A phenylalanine sits on a strand at the heart of this site on the bacterial glycine cleavage system H protein, flanked by valines, with acidic side chains nearby. Facing it is a helical minibinder of 66 residues.

Target sequence: MNVPEELRYSTDHEWVRTDGDVVRIGITDYAQDALGDVVFVQVPTVGQEVTAGDTFGEVESTKSVSDVFAPVSGTVVEVNEALADAPQSLNDDPYGDGWICTIRVSDPGQLDALLDAPAYQALVEG

Starting binder: SGRLKMVVRALIRFFQENPGLSVEEFARRVRALLESMLPLLNPRQRARGRVVADRLVEIHEREMAQ

Folding the sequences together gives this model.
């Protein structure tokens, strides 16, 4: 199981990569492995306002349906349009090509509430 | 968006219920199922449904090879 040290994580198995006041978001390697073969991804809408904990996307696999939860509050800036044609990117490259969207964070203090890699690893192994 | 999700879930259910079909038969039948539901979908949704069906065929083929 791959848990990159430079990322932050939600308890709902989303990863967060920060770049100033904009964050990139996707699902973790643990989450894609638990889901199985992904066949459909519903990404959020550019300009959508989200609150941390809201459902704002969906992943459907051959085994299950899972919501994607916003790990932070803010405004969706960019979505990964390639997932419409290549939903398997969530399986093949969850931290890279499998990214889902970016959010401009309304309050950067929210990032302090996210788990670091050791804490997330303890969560999924506990 | 609700109609597309219903179509996607129907295709996934077909996949789950038919693990033993040959790849050719699986492909024919999953595509026929999608075709029967196309009147409910707009052109963008139809394209999304085709991606799902094609991916299910690929996954079925991989599983048959194991």
């Amino acid at each position: 199981m791959n848990v990159p040290e430079e990322l932050r994580y939600s308890t709902d198995h989303e990863w967060v990569r920060t770049d100033g006041d904009v964050v990139r978001i996707g699902i973790t390697d643990y989450a894609q492995d638990a889901l199985g073969d992904v066949v459909f991804v519903q990404v959020p809408t550019v300009g959508q306002e989200v609150t941390a904990g809201d459902t704002f996307g969906e992943v459907e696999s051959t085994k299950s349906v899972s919501d994607v939860f916003a790990p932070v509050s803010g405004t969706v800036v960019e979505v990964n349009e390639a997932l419409a044609d290549a939903p398997q990117s969530l399986n093949d490259d969850p931290y890279g090509d499998g990214w889902i969207c970016t959010i401009r964070v309304s309050d950067p203090g929210q990032l302090d509430a996210l788990l670091d890699a050791p804490a997330y690893q303890a969560l999924v192994e506990g | 968006s609700g109609r597309l999700k219903m179509v996607v879930r129907a295709l996934i259910r077909f996949f789950q219920e038919n693990p033993g079909l040959s790849v050719e038969e699986f492909a024919r039948r999953v595509r026929a199922l999608l075709e029967s539901m196309l009147p409910l979908l707009n052109p963008r949704q139809r394209a999304r449904g085709r991606v799902v069906a094609d991916r299910l065929v690929e996954i079925h083929e991989r599983e048959m090879a194991q």

The structures here are computed, and so is every effect on binding; nothing is measured.

The binder's first and third helices share that phenylalanine, the target's F40, and its neighbour V39. Helix 1 also reaches the target's E58, E60 and T62, while helix 3 runs past its D37 and A84. Each step makes one or more swaps in the best design so far and is judged against it.

## Step 1: K5->L

Is binding to the target diminished in the K5->L variant?

Prediction: No, it is enhanced. On helix 1, lysine forms a salt bridge with target E58 and a hydrogen bond to Q42. Leucine gives up both, but still touches E58 and adds contact with F40. Covering that ring is probably worth more than the exposed polar links. The swap is kept.

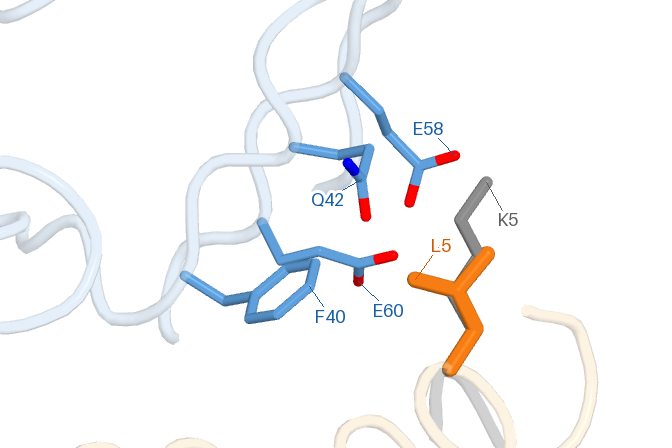
K5->L, with the old side chain gray, the new one orange, and target F40, Q42, E58 and E60 blue. These views use one predicted model apiece and draw its polar contacts as dashes; the text goes by what most predictions agree on, which may be fewer bonds.

## Step 2: R44->E

How is binding affected by R44->E?

Prediction: Negatively. This helix 3 arginine pairs with target E81, whereas glutamate finds no lasting partner. Replacing an attraction with a like charge plausibly explains the drop, and the swap is set aside.

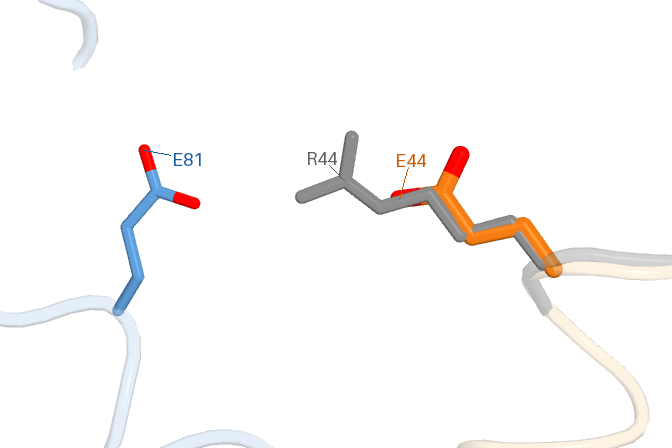
R44->E beside target E81.

## Step 3: Positions 5, 9, 55 and 56

Are L5->P, R9->Y, R55->K and L56->R together affinity-enhancing, affinity-reducing or affinity-neutral?

Prediction: Strongly affinity-reducing. The binder can no longer be placed reliably on the target. Before, its L5 and L56 cover target F40 and V39, while R9 pairs with target E58 and E60, and R55 with D37. Proline may disrupt helix 1, and arginine may bury a charge, but no swap can be singled out. None is kept.

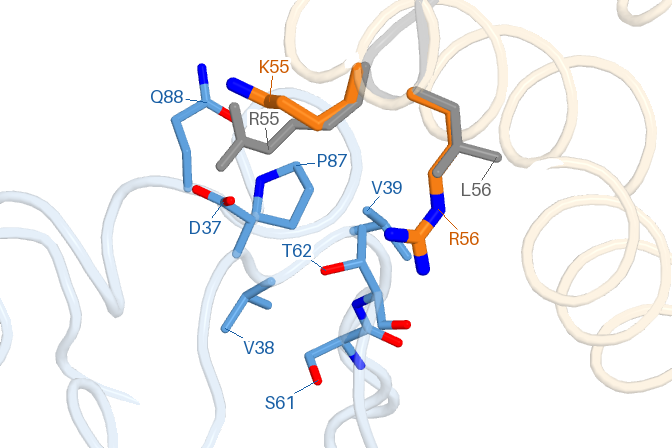
R55->K and L56->R laid onto the earlier pose, near target D37, V38, V39 and T62.

## Step 4: Positions 16, 48, 59 and 62

Would Q16->H, R48->F, I59->R and R62->N help or hurt the interaction?

Prediction: Hurt, badly. The original Q16 and R48 hydrogen-bond to the target backbone at T62 and V41, I59 rests against target D37 and T62, and R62 pairs with D37. Disturbing so many anchors may be too much, though the variant's placement is too uncertain to tell. All are dropped.

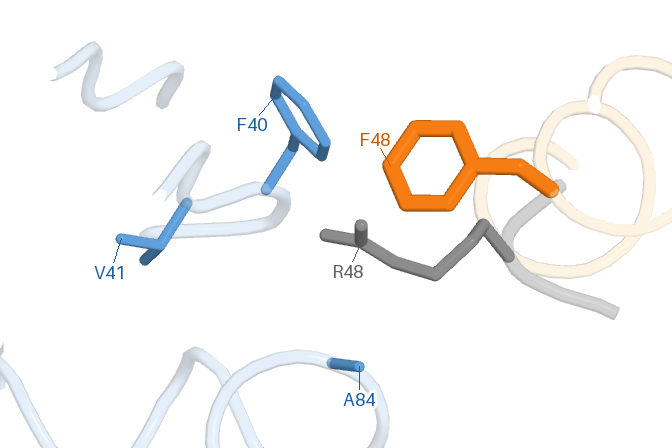
R48->F with target F40, V41 and A84.

## Step 5: R48->Y

Does R48->Y diminish binding?

Prediction: Yes, greatly. Tyrosine lies against target F40 and A84, just as this helix 3 arginine does, but loses the hydrogen bond to the V41 backbone. That suggests covering the patch is not enough, and arginine's polar tip matters. R48 stays.

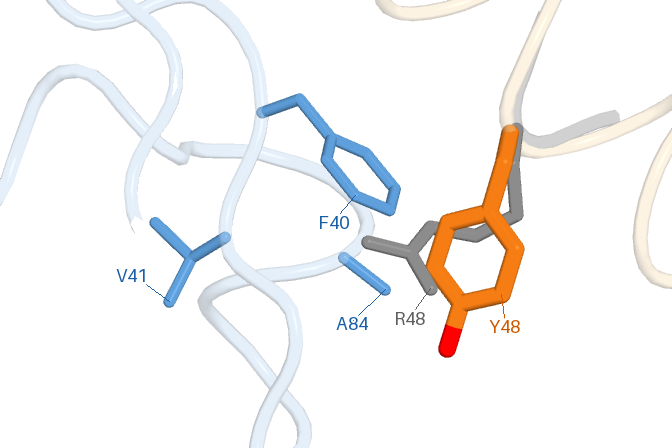
R48->Y beside target F40, V41 and A84.

## Step 6: L56->F

What does L56->F do to binding?

Prediction: It weakens it sharply. Leucine on helix 3 touches target V39. Phenylalanine keeps that contact and reaches target T62, but the binder's I12 loses its own contact with T62. The larger ring seems to crowd a space the two helices already share, so leucine stays.

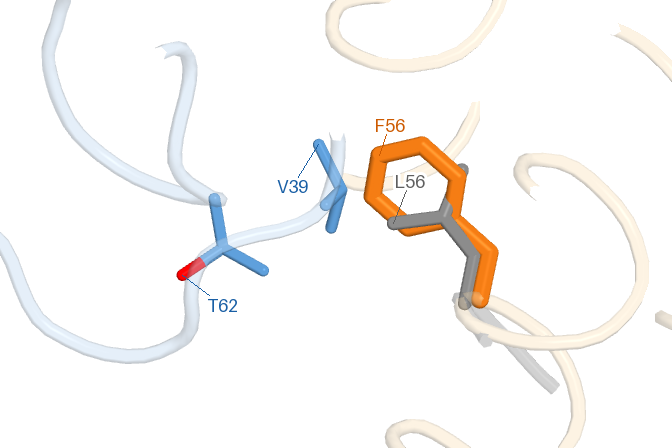
L56->F with target V39 and T62.

## Step 7: Positions 12, 48, 59 and 62

Does combining I12->D, R48->A, I59->V and R62->L raise affinity, lower it or leave it alone?

Prediction: It lowers it by a wide margin. No dependable bound arrangement emerges. I12 normally nestles against target V39 and T62, a likely poor home for a charge. The set also removes R48's bond to the target backbone and R62's salt bridge to target D37, and shortens I59. The blame cannot be divided, and all are discarded.

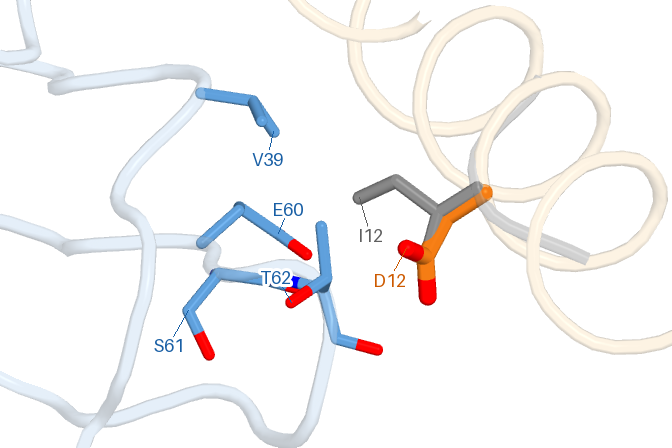
I12->D laid onto the earlier pose, with target V39, E60, S61 and T62.

## Step 8: R55->W

Would R55->W help or hurt binding?

Prediction: Hurt, and by a lot. From helix 3, arginine makes a salt bridge to target D37 and hydrogen bonds to N91 and the V38 backbone. Tryptophan retains only the packing against V39 and Q88. Helix 1 suffers too: R9 stops leaning on target E60, and I12 on T62. A bulky ring apparently cannot replace that polar network, and R55 stays.

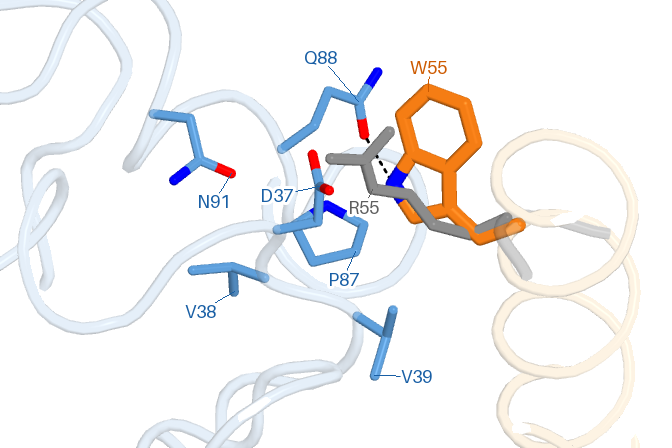
R55->W among target D37, V38, V39, Q88 and N91.

## Step 9: R48->I

Is binding diminished in the R48->I variant?

Prediction: Yes, diminished. Like tyrosine, isoleucine preserves contact with target F40 and A84 but loses the bond to V41, again pointing to that bond's value. The setback is smaller than with tyrosine, perhaps because isoleucine fits more easily or because binder R55 gains packing against target V38. Arginine is retained.

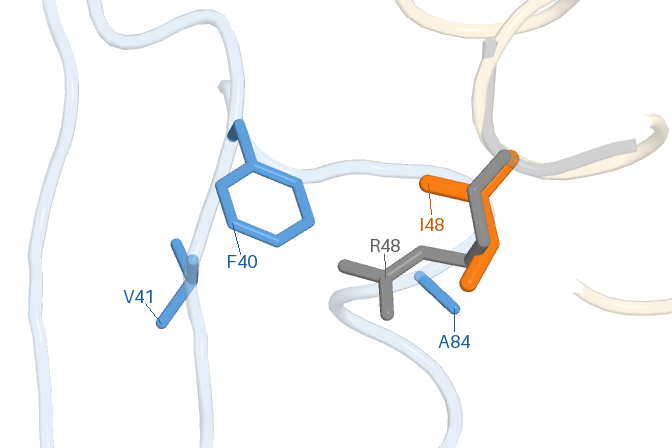
R48->I with target F40, V41 and A84.

## Step 10: A27->E

How is binding affected by A27->E?

Prediction: It isn't, really. Position 27 lies on helix 2, where neither alanine nor glutamate keeps in touch with the target. The best design so far is unchanged.

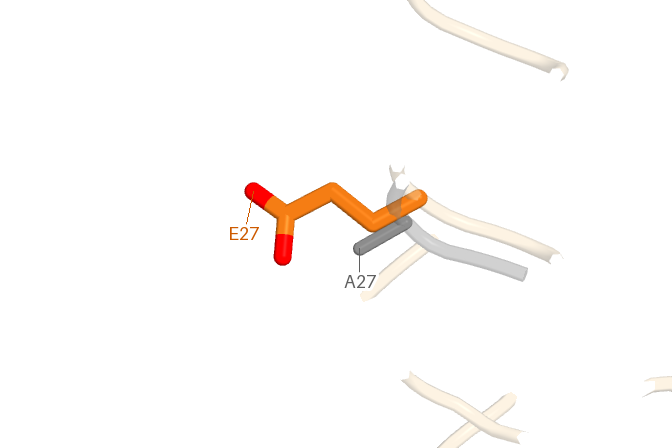
A27->E, with no target residue close enough to draw.

## Step 11: Positions 30, 38, 44 and 61

Is the combination of V30->I, L38->Y, R44->E and E61->A affinity-enhancing, affinity-reducing or affinity-neutral?

Prediction: Affinity-enhancing. Binder positions 30 and 38 on helix 2 and 61 on helix 3 have no lasting target contact before or after. R44->E again gives up the salt bridge to target E81, while R55 gains packing against target V38.

Since R44->E alone is a setback in step 2, its companions may compensate, perhaps by settling the binder's fold. The contacts offer little explanation. All four swaps are carried forward.

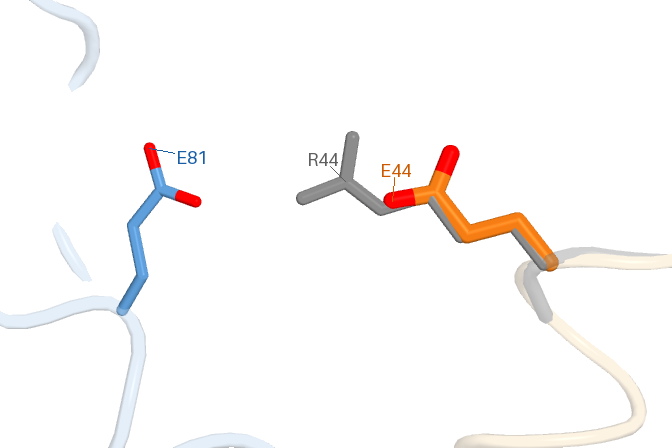
R44->E shown with target E81.

## Step 12: E24->P

Would E24->P help or hurt the interaction?

Prediction: Hurt. Neither residue engages the target, so contacts don't explain it. Proline lacks the backbone hydrogen that helices use for bonding and may unsettle helix 2. The swap is dropped.

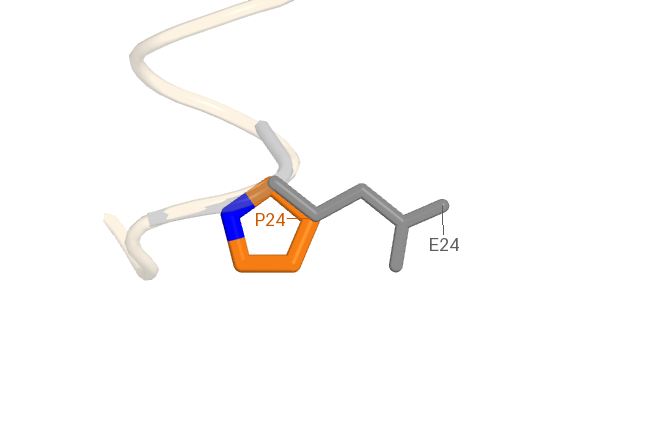
E24->P, with no target residue near enough to show.

## Step 13: Positions 8, 48, 51 and 55

Do V8->A, R48->T, V51->F and R55->A together diminish binding?

Prediction: Yes, severely. Where the variant sits is uncertain. It shrinks V8, which touches target F40 and E60, enlarges V51 beside target D85, and removes both arginines that bond to the target backbone. Earlier steps make those arginines likely contributors, though nothing is isolated here. None of the swaps is kept.

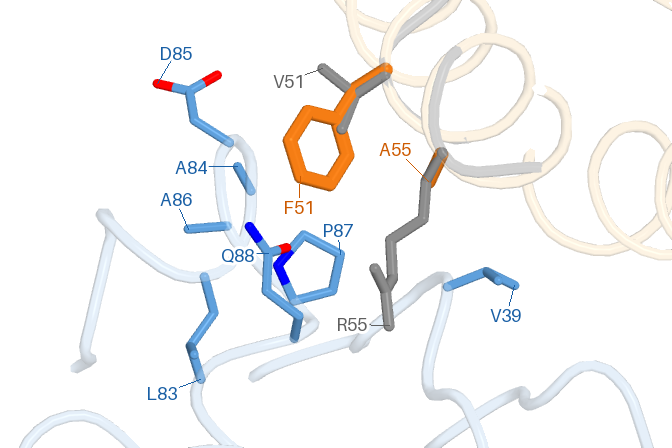
R55->A and V51->F laid onto the earlier pose, near target V39, D85, P87 and Q88.

## Step 14: V8->F

How does binding respond to V8->F?

Prediction: Very negatively. Valine on helix 1 fits against target F40 and E60, and this swap alone leaves the binder without a trustworthy placement. There is probably no room for another ring so close to F40. V8 stays.

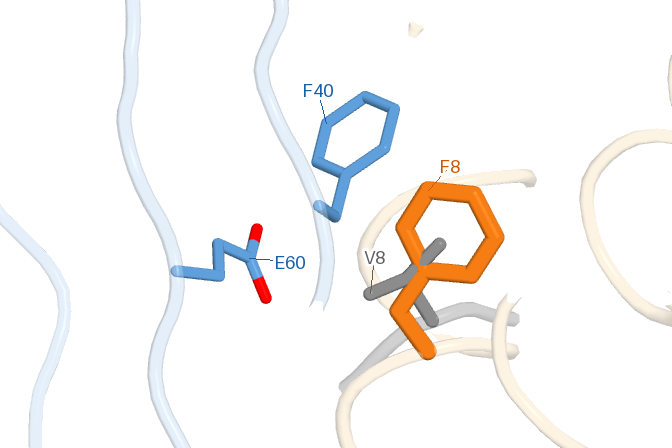
V8->F with target F40 and E60.

## Step 15: Positions 55, 56, 59 and 62

Do R55->Y, L56->S, I59->Y and R62->Y enhance affinity, reduce it or make no difference?

Prediction: They reduce it heavily. This stretch of helix 3 normally supplies salt bridges to target D37 and nonpolar cover for V39 and T62. Tyrosines cannot replace the charges, and serine offers little cover. With no convincing complex to inspect, those remain possible causes. The set is discarded.

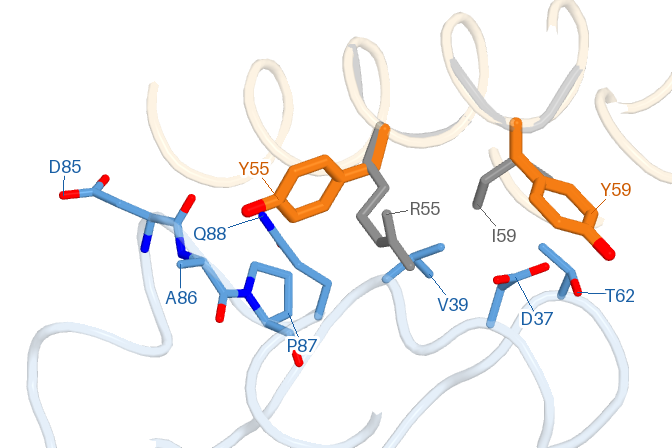
R55->Y and I59->Y laid onto the earlier pose, near target D37, V39, T62 and Q88.

## Step 16: P43->E

Would P43->E help or hurt binding?

Prediction: Help. Neither residue holds a contact with the target, so the reason is unclear. Glutamate may suit this early part of helix 3 and steady it for the interface residues further along. The swap is kept.

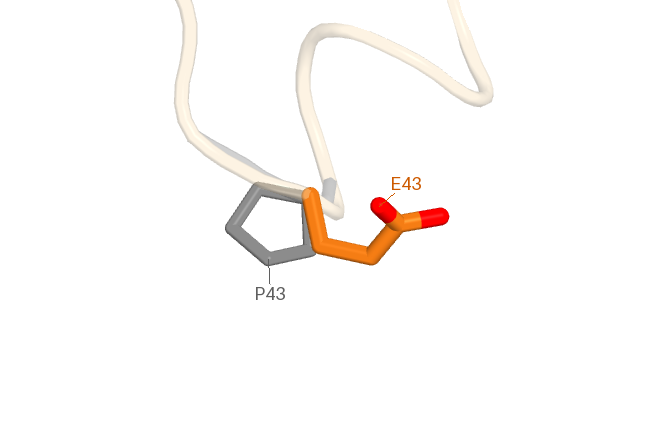
P43->E, with no target residue within drawing range.

## What this target wants

The best design overall comes from step 16 and carries K5->L, V30->I, L38->Y, P43->E, R44->E and E61->A. It is predicted to bind far better than the start, and its interface is modelled with confidence.

Final binder: SGRLLMVVRALIRFFQENPGLSVEEFARRIRALLESMYPLLNEEQRARGRVVADRLVEIHAREMAQ

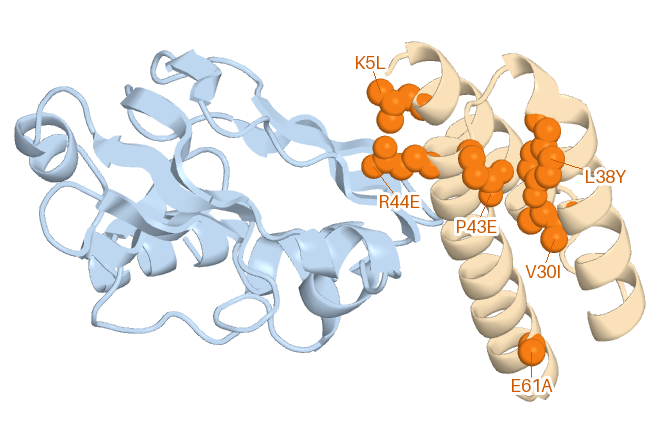
The final complex, with the target pale blue, the binder pale orange and side chains that differ from the start as orange spheres.

The predictions favor compact nonpolar side chains over the target's V39 and F40: binder L4, L5, V8 and I12 from helix 1, and V52 and L56 from helix 3. Leucine is preferred to lysine at position 5, but phenylalanine at 8 or 56 appears too large.

Around that centre, they favor arginine at binder positions 48 and 55. R48 reaches the backbone of target V41, and R55 reaches both the V38 backbone and the charge of D37. Replacements that keep only the packing fare worse. The best design also retains R9 against target E58 and E60, R62 against D37, and F15, Q16 and I59 around T62, though none of these is tested alone.

Gains can also come from outside the contact surface, for less certain reasons. The predictions argue against proline at position 24, against crowding the centre with large rings, and against giving up either arginine that holds the target's backbone.